Side-chain edits in a minibinder against a DUF4136 domain-containing protein

A loop methionine stands out at the binding site of this target, a DUF4136 domain-containing protein from Pseudomonadota. The site also takes in a short hydrophobic stretch of helix and loops bearing serines and an arginine. All structures and binding outcomes below were computed, and none was measured in an assay.

Target sequence: MKKYLVIILAVTLSACSSAARFDNMAVQKIDYINVSQESDFYKNIMLSQVNGGKDNNPMLSSRVDNKGLQQAVELSLLNNHYLCDDPSKAKYSLDVSLLELDKPLMGISLDVTSKINYKLTEILTSNELHSKDYSATYTAKFSDSPIAIKRLRLANEGSINENIKLFLMDLKTLSDK

Starting binder, 79 residues: QPPPSPQAAALIAAARRLAAEHPEYRRQLDGAIRYLERRGQDEDVLDGLEEDLDYLEDSDDPEEFEFLLKFFEEIGKEA

In silico complex, binder last:
């Protein structure tokens, strides 16, 4: 049901929305993030909970929902060989909480800052190995798109992508201990 | 500065009609009009605002709707 502004009729309805798409948020395989096969983290992490997006907290932004964030983190872990094949055999559990997704800083360019907590727990012992908040800012420029709603989507996606990358860099460091 | 293109004129006319029909959004829509009057020779600006105005009309999302209105207001402040 469309209750907002109605009257400009466009020949084409745009598929543009500000909601981030998981494949654009996911971190690809990166050599300094990808885990060694000798590590206890290699294919041994399950993604347990993803919270704080639109679906779990309606006061947070509709620009990133829990399903999209879950899929992005899961694919990022898969691409870098952290994700377990079978969760029942995982050694580690990852909990992800979207804490903030700031309103864009207005201008022709759009800046979005995300804040996410990642908590890594050893399943057998319940020992918390890592729990940290990360903040990342991404700028979408007019050259990225002249369409402001699409620039907002690109800024949302880029902010989450950078955030996950920051966590995975630390995860790689933990994996080498 | 040359006269507005047919596309720019059409978008200005559409925004004026919306402002007359929805006085509560007049300030924001006037911002888009001023921007079109100022930058209406830039094809990328015209294409972008056309899509943003179309999206405003079709959006179900109050956050995106508010974002676009605020964006129109902000771009109109650059005299």
């Amino acid at each position: 049901m469309k209750k907002y502004l109605v009257i400009i009729l466009a020949v084409t309805l745009s598929a543009c929305s500000s909601a981030a798409r998981f494949d654009n948020m996911a971190v690809q395989k990166i050599d300094y993030i990808n885990v060694s096969q000798e590590s206890d983290f290699y294919k041994n992490i399950m993604l347990s909970q993803v919270n704080g997006g639109k679906d779990n907290n309606p006061m947070l932004s509709s620009r990133v929902d829990n399903k999209g964030l879950q899929q992005a983190v899961e694919l990022s872990l898969l691409n870098n060989h952290y994700l377990c094949d079978d969760p029942s055999k995982a050694k580690y559990s990852l909990d992800v909480s979207l804490l903030e997704l700031d309103k864009p800083l207005m201008g022709i360019s759009l800046d979005v800052t995300s804040k996410i907590n990642y908590k890594l727990t050893e399943i057998l012992t319940s020992n918390e190995l890592h729990s940290k908040d990360y903040s990342a800012t991404y700028t979408a420029k007019f050259s990225d798109s002249p369409i402001a709603i699409k620039r907002l989507r690109l800024a949302n996606e880029g902010s989450i992508n950078e955030n996950i990358k920051l966590f995975l860099m630390d995860l790689k460091t933990l994996s080498d201990k | 500065q040359p006269p507005p293109s047919p596309q720019a004129a059409a978008l200005i006319a559409a925004a004026r009609r919306l402002a007359a029909e929805h006085p509560e959004y007049r300030r924001q829509l006037d911002g888009a009009i001023r921007y079109l009057e100022r930058r209406g020779q830039d094809e990328d600006v015209l294409d972008g605002l056309e899509e943003d105005l179309d999206y405003l009309e079709d959006s179900d999302d109050p956050e995106e709707f508010e974002f676009l209105l605020k964006f129109f207001e902000e771009i109109g402040k650059e005299a």

The starting design, which served as the first running best, met the target mainly through its helices 3 and 4. Each mutant was made from the running best and compared with it.

Mutant 1. A14P changed an alanine in binder helix 1 that had no lasting contact with the target. The predicted change in binding was a decrease. The proline made no lasting contact either, but the binder sat differently. Proline lacks the backbone NH that a helix needs, so it may have distorted the fold.

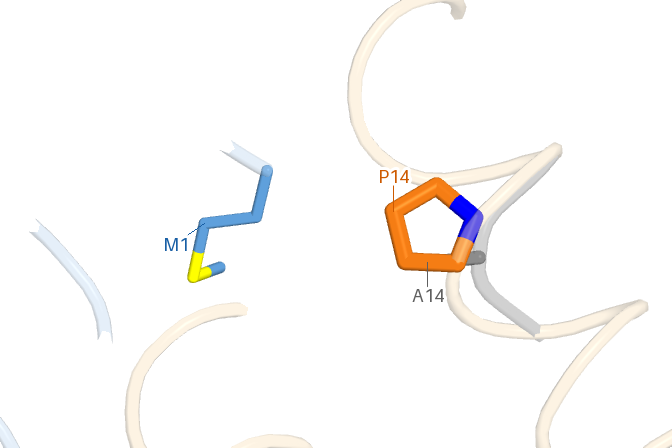
A14P with target M1, the old binder overlaid on the new pose; in close-ups the old side chain is gray, the new one orange and target residues blue. The close-ups each come from a single predicted structure, whose polar contacts are dashed; the text counts only contacts that most of the models share.

Mutant 2. F71R replaced a helix 4 ring that rested against target A148. The edit was predicted to be a setback. The arginine hydrogen-bonded to the backbone of target G107, the binder moved, and its F67 and K70 lost touch with target M106. The polar bond apparently did not repay the lost nonpolar packing.

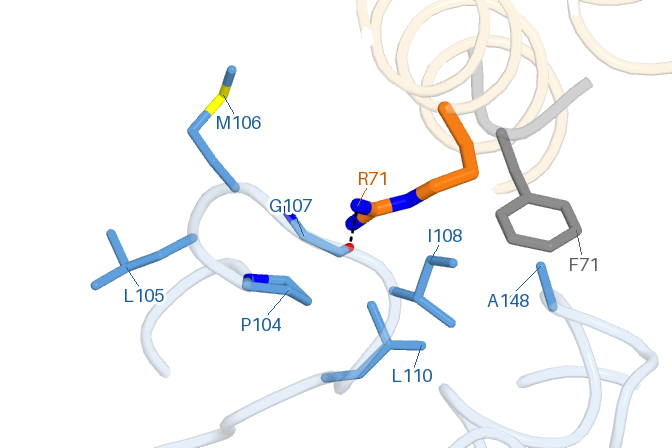
F71R with target M106, G107 and A148.

Mutant 3. L53E+E57H altered helix 3, where L53 had no regular target contact and E57 grazed target L5, V6 and I7. The mutant's predicted affinity fell sharply. No reliable complex was obtained. A charge in place of leucine may have disturbed the binder's core, though neither edit was tested alone.

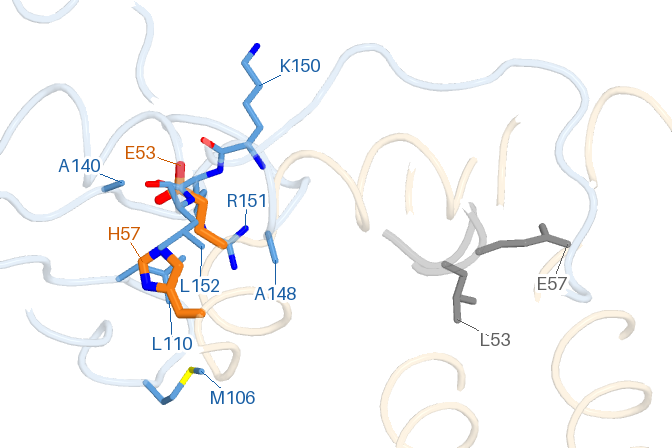
L53E+E57H overlaid on the earlier pose, with target M106, A148, R151 and L152.

Mutant 4. D52Y removed a helix 3 aspartate that lay against target I147 and A148 and hydrogen-bonded to the backbone of A148 and I149. Given this edit, the binder was expected to bind far worse. It could not be placed with confidence. A small carboxylate suits the free NH groups at the start of a target helix, and a bulky tyrosine probably could not take its place.

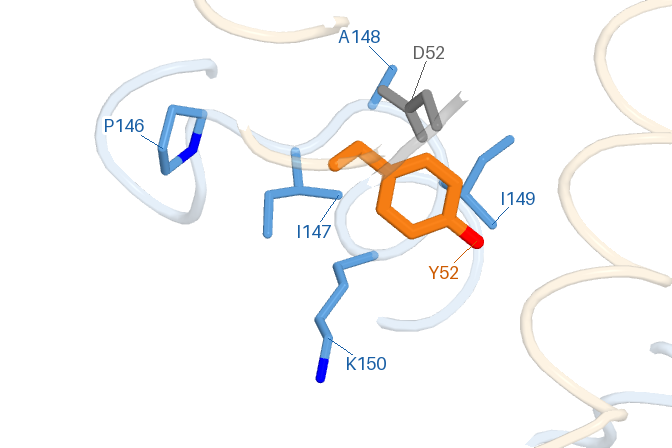
D52Y with target I147, A148 and I149.

Mutant 5. D52Y+D60Q combined the same replacement of the backbone-binding aspartate with an edit at a loop position that made no persistent target contact. The computed change in binding was a large decrease. The placement was again uncertain. D52Y alone had done as much, and D60Q gave no sign of compensating.

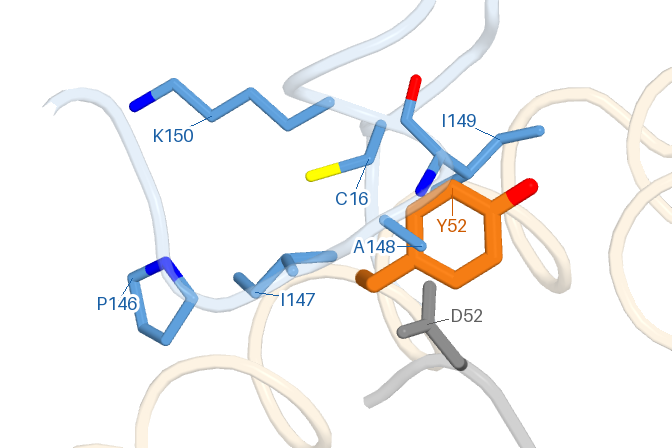
D52Y from D52Y+D60Q, overlaid on the earlier pose, with target I147, A148 and I149.

Mutant 6. L68I swapped a helix 4 leucine that touched target I149 for its isomer. This was predicted to be a major setback. The isoleucine kept no stable target contact, and the binder was repositioned. Isoleucine branches closer to the backbone, so shape probably mattered here beyond hydrophobicity alone.

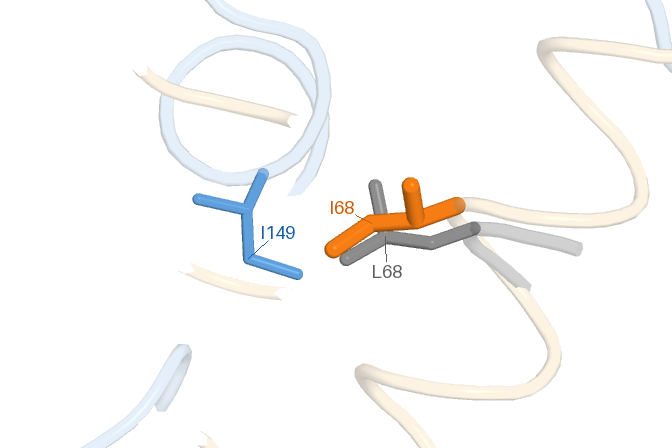
L68I with target I149.

Mutant 7. R17A+Y35F shortened a helix 1 arginine with no regular target contact and took the hydroxyl from a helix 2 tyrosine lying against target I108. Modelled affinity dropped steeply. F35 still met I108, but the binder moved: its D52 lost the bond to target I149, its E63 stopped packing against target R63, and its F67 left target P104. Either edit may have removed an interaction that held the binder's helices in place.

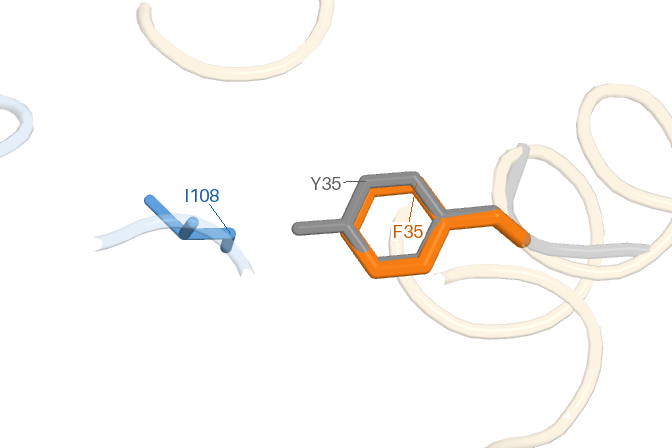
Y35F from R17A+Y35F with target I108, the old binder overlaid on the new pose.

Mutant 8. D61I replaced the loop aspartate just before helix 4, which hydrogen-bonded to target S62. With it, the binder was predicted to bind much more weakly. No dependable binding geometry emerged. Isoleucine cannot make that bond, and the aspartate may also have stabilized the start of helix 4.

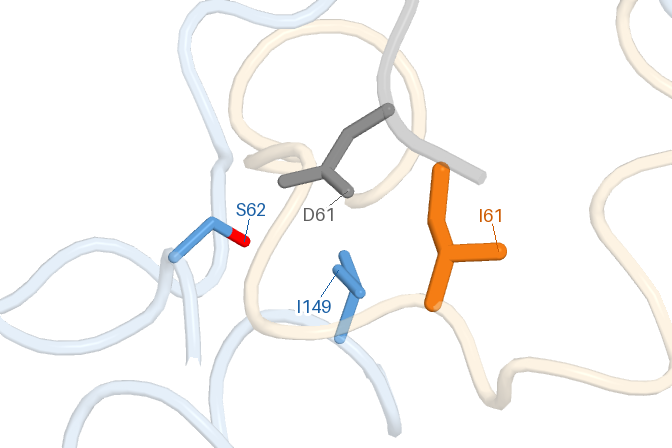
D61I overlaid on the earlier pose, with target S62 and I149.

Mutant 9. D52Y+F67Q changed both the backbone-binding aspartate and a helix 4 ring nestled among target P104, M106, L110, A148, I149 and L152. The predicted effect on binding was a large loss. The model did not settle on a trustworthy complex. Glutamine seems ill suited to so nonpolar a pocket, but D52Y was already damaging enough to hide any cost of F67Q.

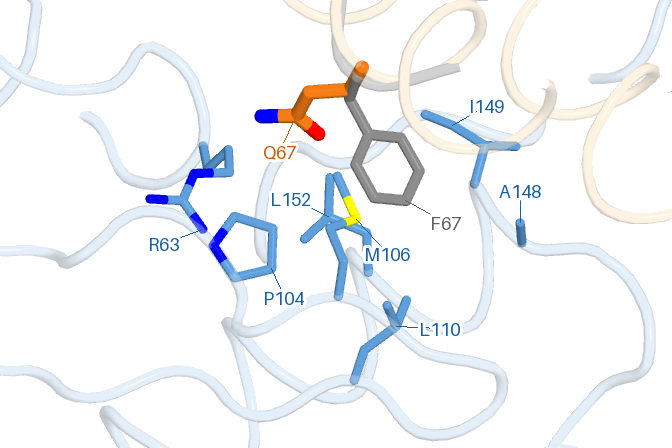
F67Q from D52Y+F67Q, overlaid on the earlier pose, with target P104, M106, L110, A148, I149 and L152.

Mutant 10. D44K reversed the charge of a helix 3 residue that touched target F142. It was predicted to be an improvement and became the running best. The lysine also touched F142, so the contacts left the gain unexplained. Its longer aliphatic stem may have suited the ring better, or its charge may have eased repulsion within the acidic binder.

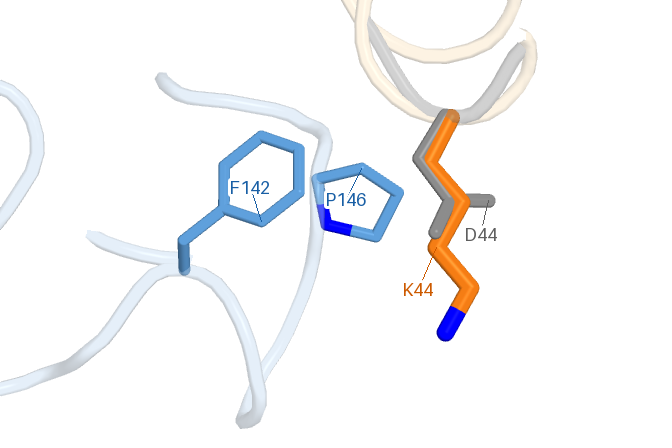
D44K with target F142 and P146, the old binder overlaid on the new pose.

Mutant 11. E63K+E64A removed neighboring helix 4 glutamates, both salt-bridged to target R63 in the running best. Binder E63 also hydrogen-bonded to target S62, while E64 bonded to target S18 and touched S17 and I149. Predicted affinity decreased. In an altered pose, K63 lay against target L60 and A64 kept only I149. Binder D52 and L56 gained packing with I149 as L68 lost it, and D61 bonded to target S18. These gains apparently did not replace the acidic pair's polar network.

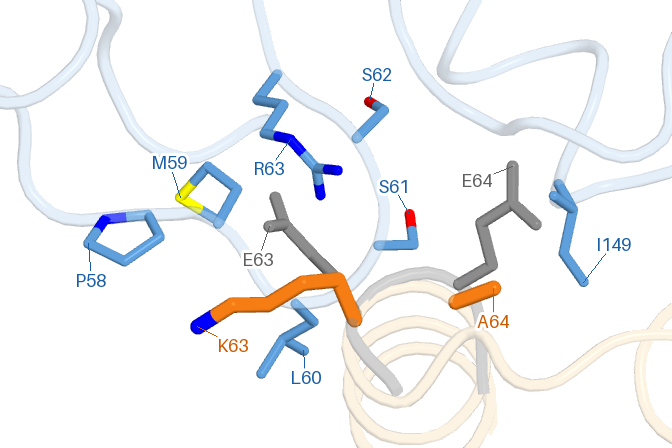
E63K+E64A with target L60, S62, R63 and I149.

Mutant 12. R39N+Y55S changed a loop arginine with no lasting target contact and a helix 3 tyrosine that touched target I149 and hydrogen-bonded to the backbone of target S17. So edited, the binder was expected to bind better, and both edits joined D44K in the running best. N39 remained free of stable contacts, S55 only brushed target C16 and I149, and the pose changed. Losing the ring may have allowed a better seating, but neither edit could be credited separately.

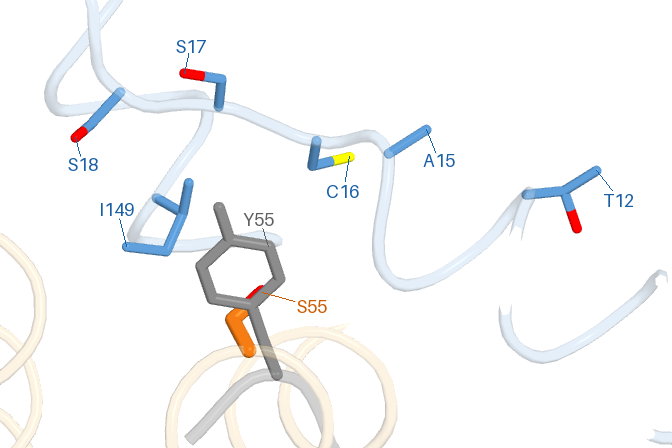
Y55S from R39N+Y55S, with target C16, S17, S18 and I149.

Mutant 13. E64Q+F71L neutralized the glutamate that bonded to target S18 and touched I149, and shrank the ring on target A148. The computed change in binding was a steep decline. Q64 retained only I149, L71 merely skimmed target M106, G107 and A148, and binder E63 let go of target S61. Weaker hydrogen bonding and looser packing could each have contributed.

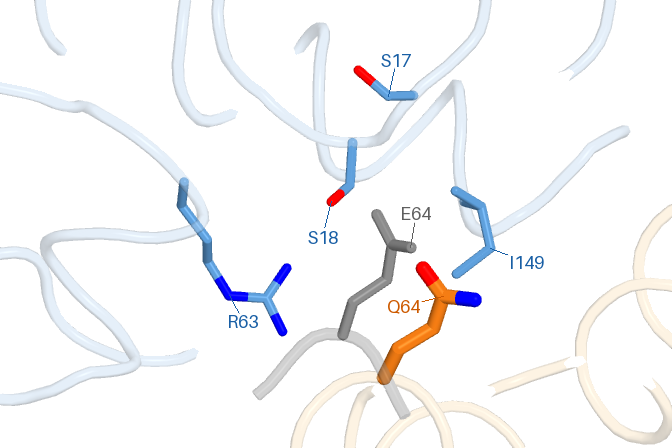
E64Q from E64Q+F71L, with target S17, S18, R63 and I149.

Mutant 14. K70N shortened a helix 4 lysine that lay along target M106. The prediction marked it as a setback. The asparagine had no lasting target contact, and the binder moved. Binder E64 gained a bond to target S17, but D61 lost a salt bridge to target R63 and E63 no longer packed against target S61. Lysine's long nonpolar stem was probably the better partner for methionine.

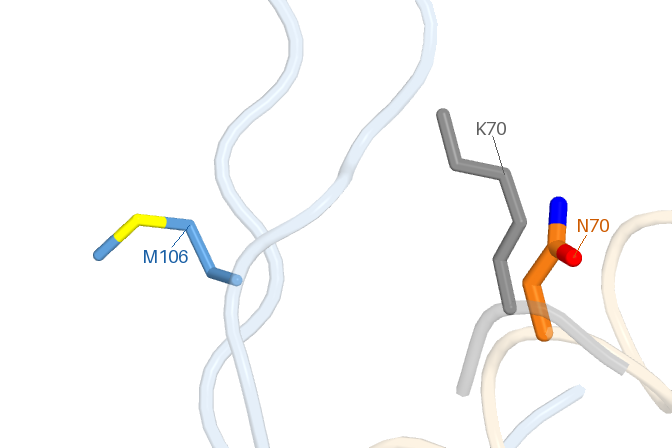
K70N with target M106.

Mutant 15. F65I replaced a helix 4 ring that had touched target Y4 and L5 at the start but had no regular target contact in the running best. Predicted affinity was roughly maintained, and the edit was not kept. I65 likewise stayed off the target, and binder V45 lost contact with target F142. Another hydrophobic residue seemed adequate here.

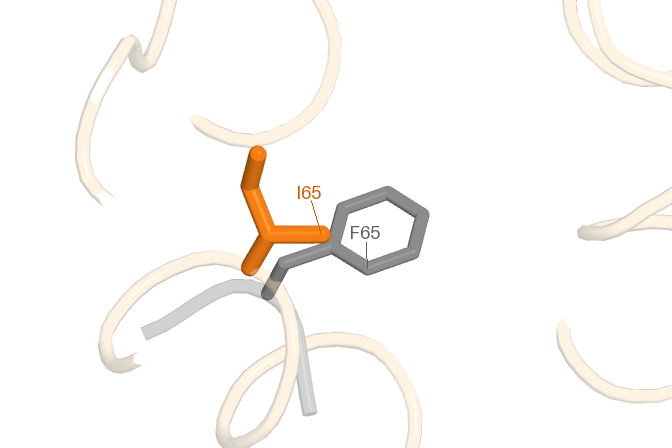
F65I, with no target residue near enough to be drawn.

Mutant 16. F65I+K70N edited that same noncontacting ring together with the lysine on target M106. Given both edits, the binder was predicted to bind worse. I65 remained out of contact, while N70 did reach M106. Since F65I alone was about neutral, K70N was the likelier cause, which suggested that merely touching the methionine was not enough.

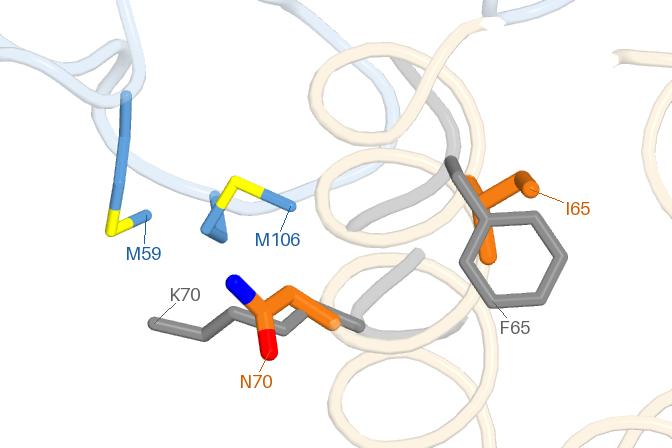
F65I+K70N with target M59 and M106.

Mutant 17. E74D trimmed a methylene from a helix 4 glutamate that also lay against target M106. The modelled change in binding was a large decrease. D74 still touched M106, but the binder was displaced and its D61 lost the salt bridge to target R63. With charge unchanged, shorter reach or aspartate's lower helix propensity may have been responsible.

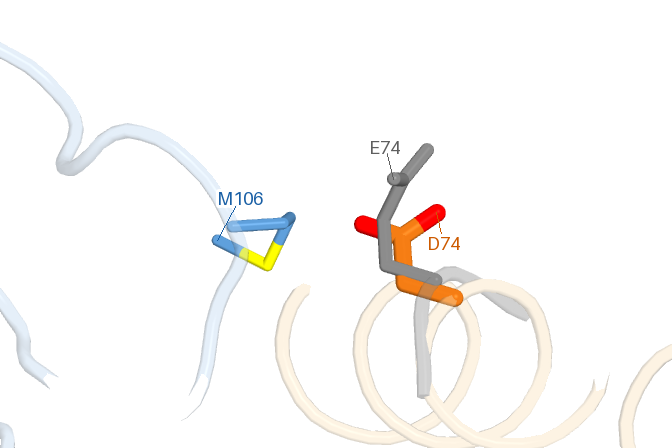
E74D with target M106.

Mutant 18. A9R+K70N enlarged a helix 1 alanine with no stable target contact and shortened the lysine beside target M106. The pair was predicted to be a setback. R9 found no lasting partner on the target, and N70 only grazed M106. Binder D61 traded its salt bridge with target R63 for a bond to target S62, and E64 bonded to target S17. As with K70N alone, poorer coverage of the methionine was a plausible cause.

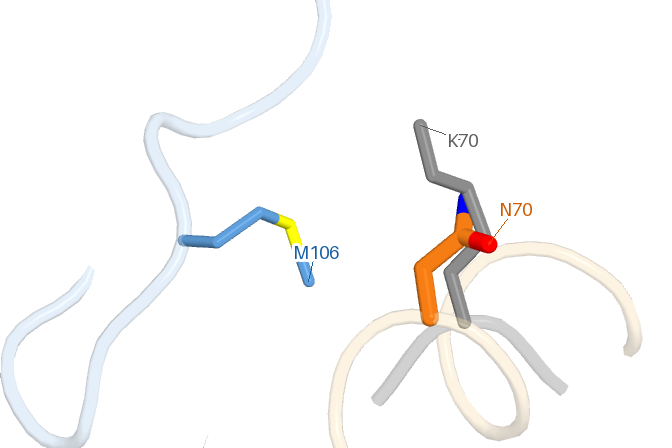
K70N from A9R+K70N, with target M106.

The best design overall was mutant 12, carrying R39N+D44K+Y55S. It was predicted to bind better than the start, and its interface was modelled with confidence.

Final binder: QPPPSPQAAALIAAARRLAAEHPEYRRQLDGAIRYLERNGQDEKVLDGLEEDLDSLEDSDDPEEFEFLLKFFEEIGKEA

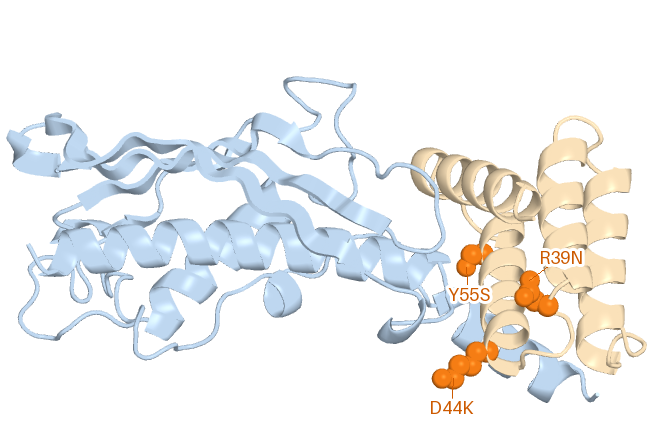
The final complex, with the target pale blue, the binder pale orange and the side chains that differ from the start as orange spheres.

The predictions favored a nonpolar center on binder helix 4: F67 in the pocket formed by target P104, M106, L110, A148, I149 and L152, leucine at 68 against target I149, and phenylalanine at 71 over target A148. The case for F67 rested on its contacts, since it was never edited alone. Beside target M106, the long side chains of binder K70 and E74 were preferred to shorter ones.

Around that center, the models favored acidic binder residues: D52 at the backbone of target A148 and I149, D61 and E63 at the target's S61–R63 loop, and E64 at target S18. Lysine was preferred to aspartate at binder position 44, by target F142, and serine at 55 was favored in company with N39. The predictions argued against bulk at binder position 52, stripping the acids from 61, 63 and 64, arginine at 71 and proline within helix 1. Even edits as conservative as L68I and E74D carried large predicted costs.